Designing a nanobody against a Chitinophagaceae acylphosphatase

The target is acylphosphatase from Chitinophagaceae: MIKTVNITVYGKVQGVFYRASAKQMADNLGIQGWVKNTSQGNVAILATGDEFALQQFISWCKQGPSRALVTDVEINYCDTVLITGFTIIR

The starting nanobody, numbered sequentially like the target: EVQLVESGGGLVQPGGSLRLSCAASGGTSSNDQDGWFRQAPGKEREFVAAINLGFGLIAYADSVKGRFTISADNSKNTAYLQMNSLKPEDTAVYYCAKRDVSGRIDWGQGTLVTVSS

Here is the predicted structure of the unmutated complex.
């Protein structure tokens, strides 16, 4: 079953290639959606995929790229949003 | 077509351990994702663990972190779930699953795990 999740990533997560790395991982897992930096210094993600792929993507989000220091990840499931591709929002 | 056969389920006391196996046959690939889901009576099927050796990813549901370990042996087309420190809440039918590169998911028929005194 396809599900959609809102993910908020806290920590030292901007300016460390988090968004580029997230897109690469999402494309590898077949996750659709987007990633952006927030004005509060966090990273926000909308991710749509099957539960198999989403759980692996979430696990990656808790780690992030090597330069990131992830301190918390907030996960909220929401109504399914069908999106083509995974994009970085500037 | 991929066929998946689970084994290793059974009755165990709280605090005990079980090791589940999932043997795959048919058109499998080393890039497939292997996973375990479970369904307790009256509940929805829930994610337990997944492994993707190609991307170096392992994921666990929060309820099993630190107690369960997933692994895979691609030479045997078999995935494993080592379940330690079992609790009554772990009682469920455990299903293995394999996801291919196209996103198709194949499911096993399930193996019953009962944790009870």

All structures and binding effects here are computed predictions, not measurements.

Q: What is the predicted outcome of L57I, in the binder's CDR2?

A: An improvement. L57 lies against the target's M25, L29, Q56 and W60. Isoleucine keeps all but W60, while binder A59 eases away from target Q56. Its branched shape may suit this largely greasy patch, though the contacts alone do not explain the gain. L57I joins the baseline.

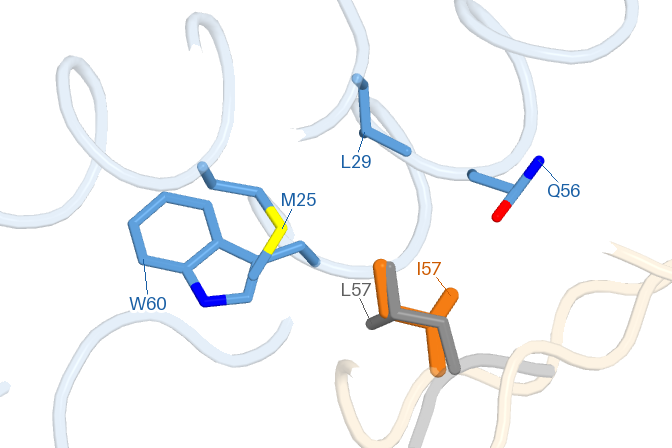
L57I beside target M25, L29, Q56 and W60, with the old side chain gray, the new one orange and target residues blue. In every panel, a dashed line is a polar contact in that particular model; the discussion ignores those that don't recur across predictions.

Q: How does predicted binding shift, if at all, with F55Y in CDR2?

A: It hardly shifts. F55 rests against the target's helical M25, N28 and L29. Tyrosine keeps N28 and L29 but loses M25, and its hydroxyl finds no hydrogen-bond partner. The baseline keeps F55.

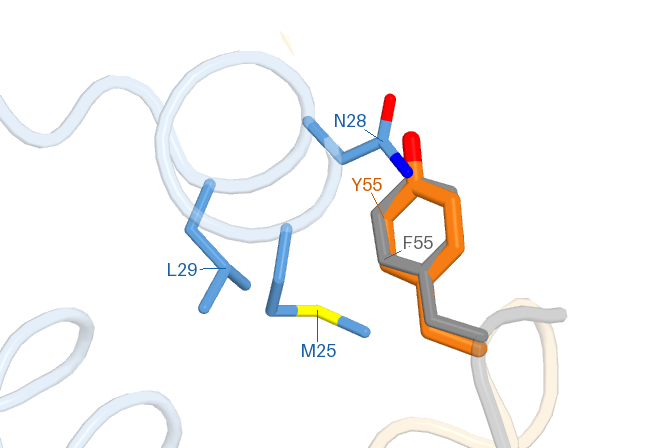
F55Y with target M25, N28 and L29.

Q: Does I105V, in CDR3, improve predicted binding?

A: No, it is far worse. Both side chains touch target F52, and binder A59 regains contact with target Q56. Valine is a carbon smaller and may cover the aromatic ring less well, but the contacts do not account for so large a drop.

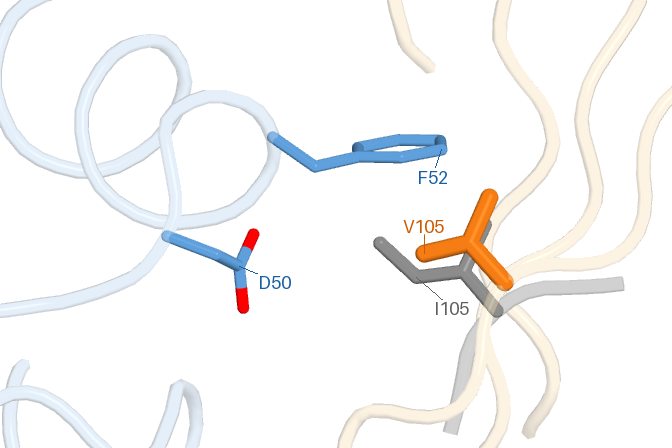
I105V with target D50 and F52.

Q: Is A59N in CDR2, together with I105Y, predicted to be better, worse or a tie?

A: Much worse. A59 only grazes the target, whereas N59 hydrogen-bonds to the backbone of target Q56. Y105 keeps target F52, reaches D50 and also hydrogen-bonds to Q56. However, the binder shifts position. Its framework R45 and F47 bond to target Q55 through backbone contacts, while its Q33 and A50 leave target F52 and its I57 leaves L29. The new bonds apparently cannot repay the lost packing, and neither change can be blamed alone.

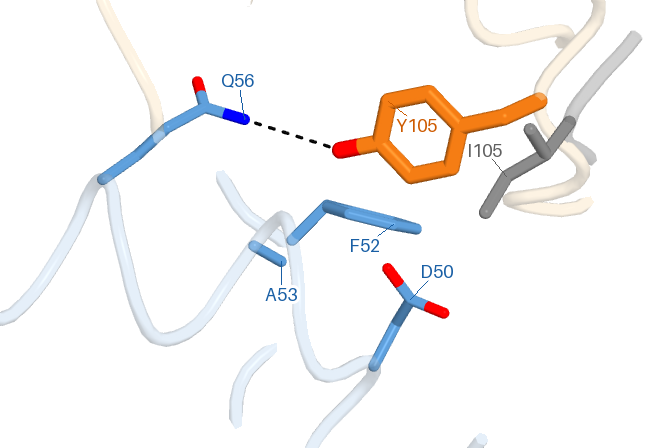
I105Y with target D50, F52, A53 and Q56.

Q: Would G35V, in CDR1, be expected to give a better binder?

A: No, a far worse one. G35 scarcely reaches target F52. Valine presses against it, as does binder W107 now, and binder R45 gains a salt bridge to target E51. But binder A50 loses F52, suggesting that valine takes up space the ring needs to settle in. The baseline stands.

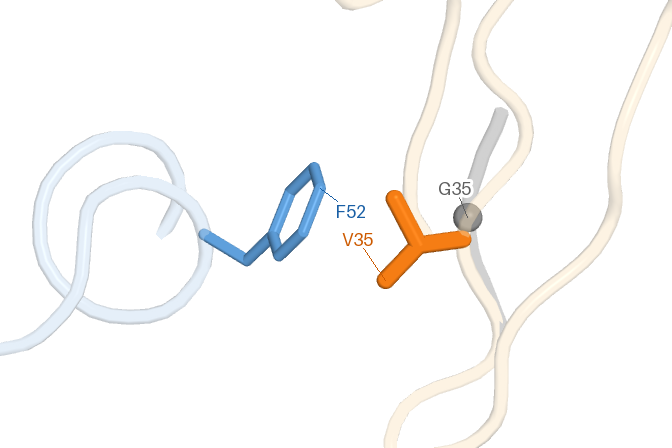
G35V with target F52.

Q: Where does K98I, in CDR3, land relative to the baseline in predicted binding?

A: Far below it. Both lysine and isoleucine merely brush target F52, and the only new contact is between binder A59 and target Q56. The contacts leave the loss unexplained, though K98 may help shape CDR3.

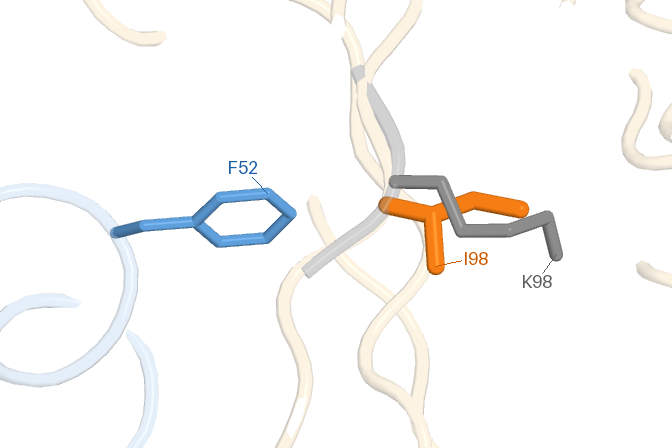
K98I with target F52.

Q: What is the predicted outcome of Q33R, in CDR1?

A: A large reduction. Q33 nestles against target F52 and Q56 and hydrogen-bonds to Q56. With arginine, no reliable bound arrangement emerges. A longer, charged side chain probably cannot reproduce glutamine's close, neutral pairing.

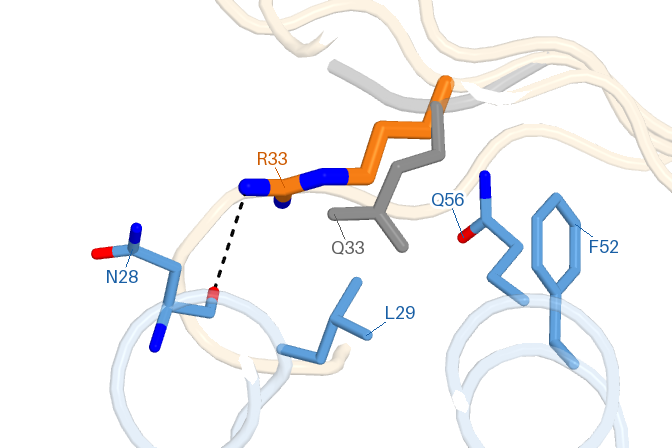
Q33R with target N28, L29, F52 and Q56.

Q: How does predicted binding shift with F55Y and I58F together in CDR2?

A: It shifts upward. Y55 now touches target M25 and N28 and hydrogen-bonds to N28, although both it and binder I57 lose target L29. F58 keeps the backbone hydrogen bond that I58 makes to target S59. Since F55Y alone is a tie, the gain depends on adding I58F, which may reposition the loop so the hydroxyl meets N28. Both changes join the baseline.

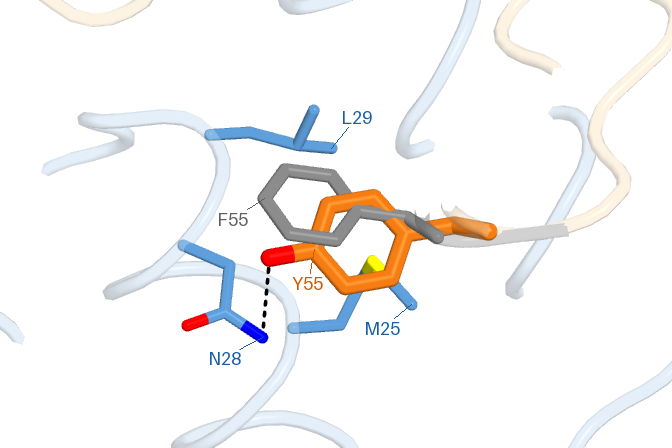
F55Y with target M25, N28 and L29.

Q: Do A50K in CDR2 and R99H in CDR3 together improve predicted binding?

A: No, it is far worse. In the baseline, binder A50 touches target F52. R99 lies along target D50 and F52, forms a salt bridge with D50 and hydrogen-bonds to the backbone of L29. The variant cannot be placed on the target with confidence. Lysine may crowd F52, and histidine lacks arginine's reach and dependable charge, but this trial cannot separate the two effects.

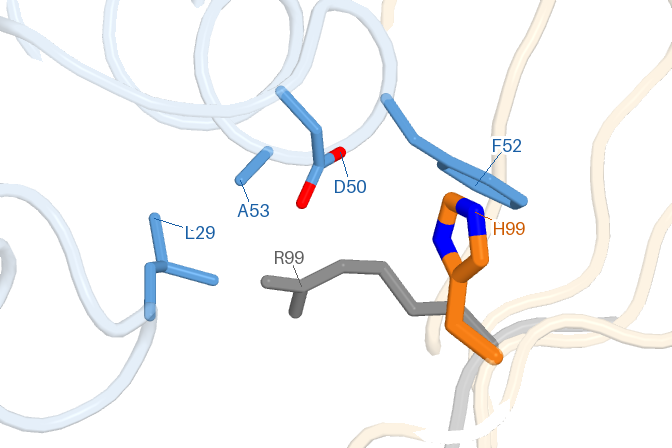
R99H, laid onto the earlier design's pose, with target L29, D50, F52 and A53.

Q: Is R99L predicted to be better, worse or a tie?

A: Much worse, with no dependable binding pose. Leucine is hydrophobic enough for target F52, but its side chain can supply neither the salt bridge to D50 nor the hydrogen bond to L29. Those polar links likely anchor CDR3.

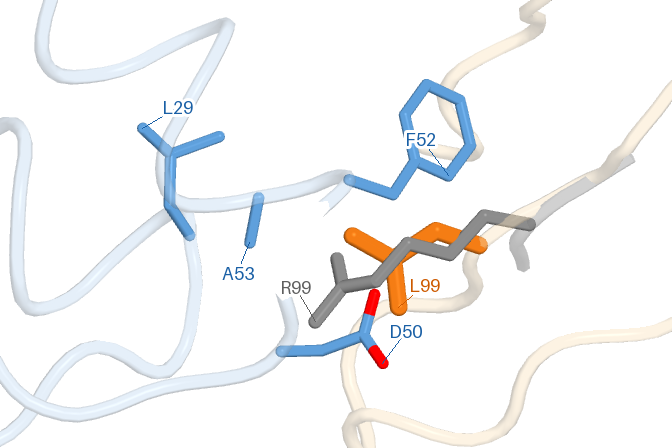
R99L with target L29, D50, F52 and A53.

Q: Would R99K be expected to give a better binder?

A: No, a far worse one. Lysine keeps the salt bridge to target D50 and the contact with F52, and binder F37 picks up target E51. Gone are the hydrogen bond to the L29 backbone and the close packing against D50. Charge alone seems insufficient, since arginine's broad, flat tip can engage D50 and L29 at once. R99 stays.

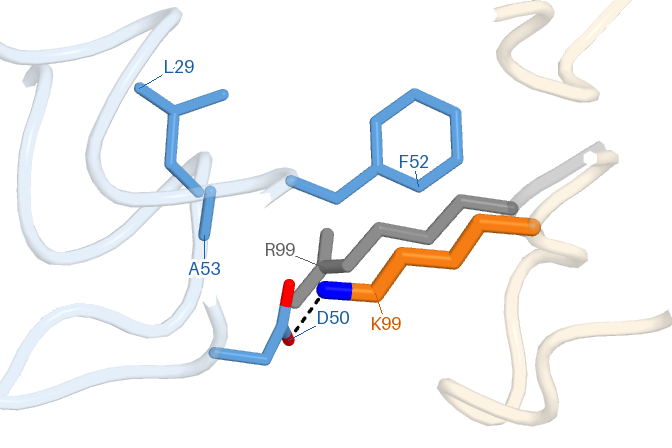
R99K with target L29, D50, F52 and A53.

Q: Where does F58I, combined with V101I in CDR3, land relative to the baseline in predicted binding?

A: Below it. Position 58 keeps its backbone bond to target S59, and neither residue at 101 makes lasting target contact. Binder A50 gains target Q56, but Y55 loses its hydrogen bond to target N28. This fits the idea that F58 helps position Y55, although V101I may share the blame.

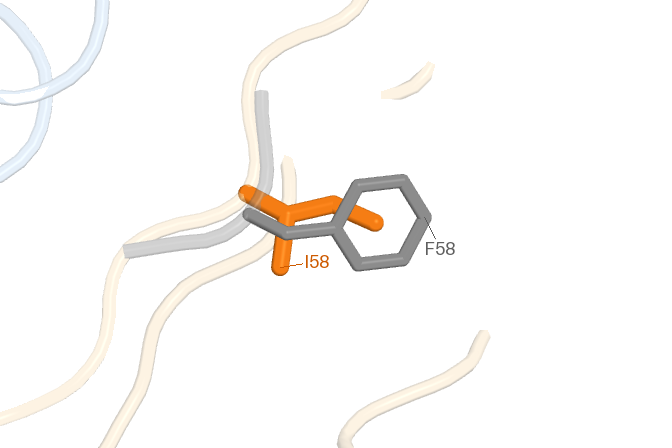
F58I, with no target residue near enough to be drawn.

Q: What is the predicted outcome of Y55H together with I105P?

A: A large reduction. H55 still touches target N28 but loses tyrosine's hydrogen bond to it and the contact with M25. P105 keeps target F52 and adds D50, yet proline constrains the backbone and could distort CDR3. Either change or both could be responsible.

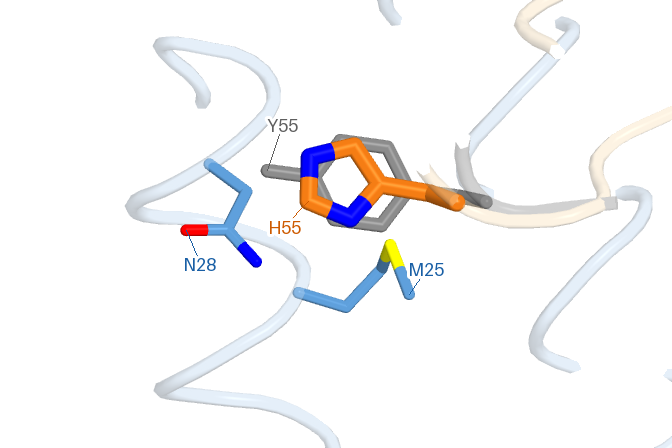
Y55H with target M25 and N28.

Q: How does predicted binding shift with Q33L?

A: It shifts sharply downward. Leucine keeps target F52 and Q56 and adds L29, but cannot make glutamine's hydrogen bond to Q56. Binder N52 also loses its bond to Q56, and binder I105 leaves F52. Binder A50 gains packing and a backbone hydrogen bond with Q56, apparently too little to compensate. As with arginine, the result suggests this spot needs a neutral polar partner.

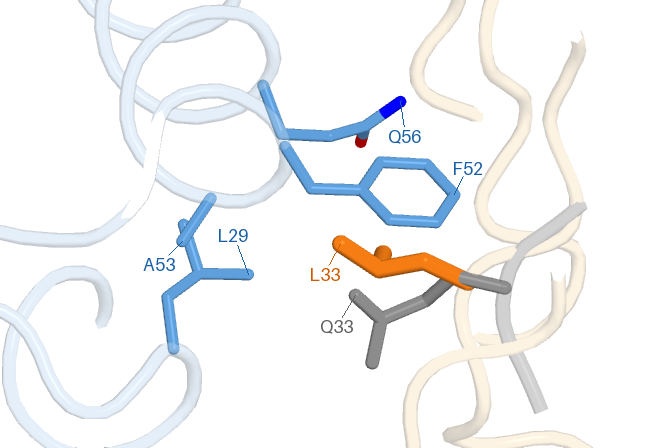
Q33L with target L29, F52, A53 and Q56.

Q: Does N31S, in CDR1, improve predicted binding?

A: Yes, it goes up. Neither asparagine nor serine holds steady contact with the target, so the contacts offer no explanation. An indirect effect on the loop carrying Q33 is possible. N31S joins the baseline.

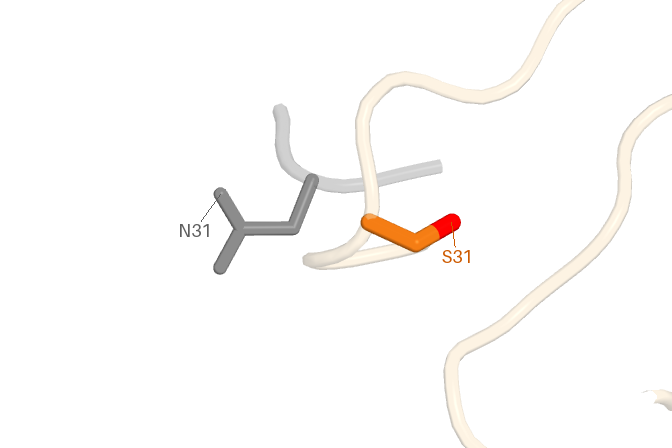
N31S, with no target residue near enough to be drawn.

Q: Is A59Y predicted to be better, worse or a tie?

A: Much worse. Binder A59 sits just at the edge of contact with target Q55, Q56 and S59, and the tyrosine variant yields no trustworthy pose. There is probably little room against this helix, which also fits the earlier drop in the variant containing A59N.

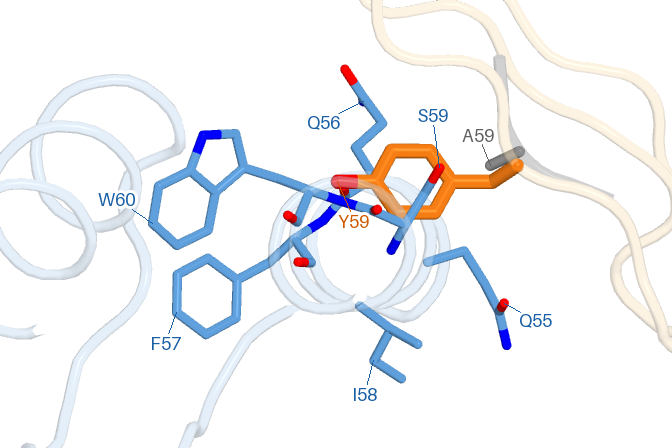
A59Y, laid onto the earlier design's pose, with target Q55, Q56, F57, I58, S59 and W60.

The best design carries N31S, F55Y, L57I and I58F. It is predicted to bind far better than the start, and its interface is modelled with confidence.

Its sequence is: EVQLVESGGGLVQPGGSLRLSCAASGGTSSSDQDGWFRQAPGKEREFVAAINLGYGIFAYADSVKGRFTISADNSKNTAYLQMNSLKPEDTAVYYCAKRDVSGRIDWGQGTLVTVSS

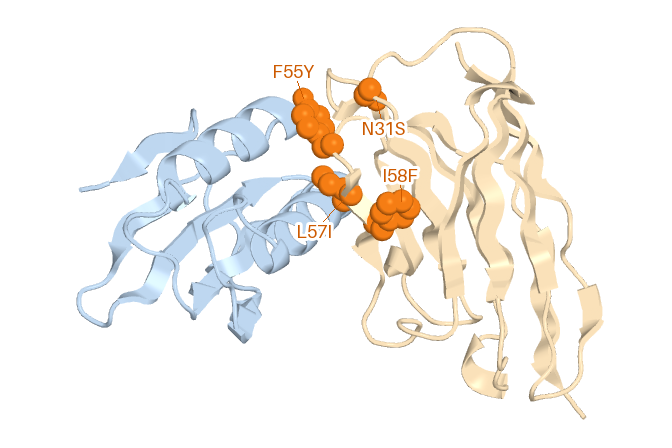
The whole final complex, with the target pale blue, the binder pale orange and the side chains that differ from the start as orange spheres.

The predictions favor a binder that surrounds target F52 closely, using Q33, F37, A50, A97, R99 and I105, with isoleucine preferred at 105 and glycine at 35 leaving room. They favor precise polar partners beside that ring: arginine at 99 for target D50 and the L29 backbone, and the neutral amides of binder Q33 and N52 for target Q56.

In CDR2, they favor isoleucine at 57 against target M25 and Q56, and tyrosine at 55 bonding to target N28, paired with F58, whose backbone holds target S59. Serine at 31 and lysine at 98 are also preferred, for reasons the contacts do not reveal.

The predictions argue against adding bulk at binder positions 35 and 59, replacing Q33 with a greasy or long charged side chain, and treating lysine as a stand-in for R99. Extra contacts are no guarantee of better predicted binding when they displace those already in place.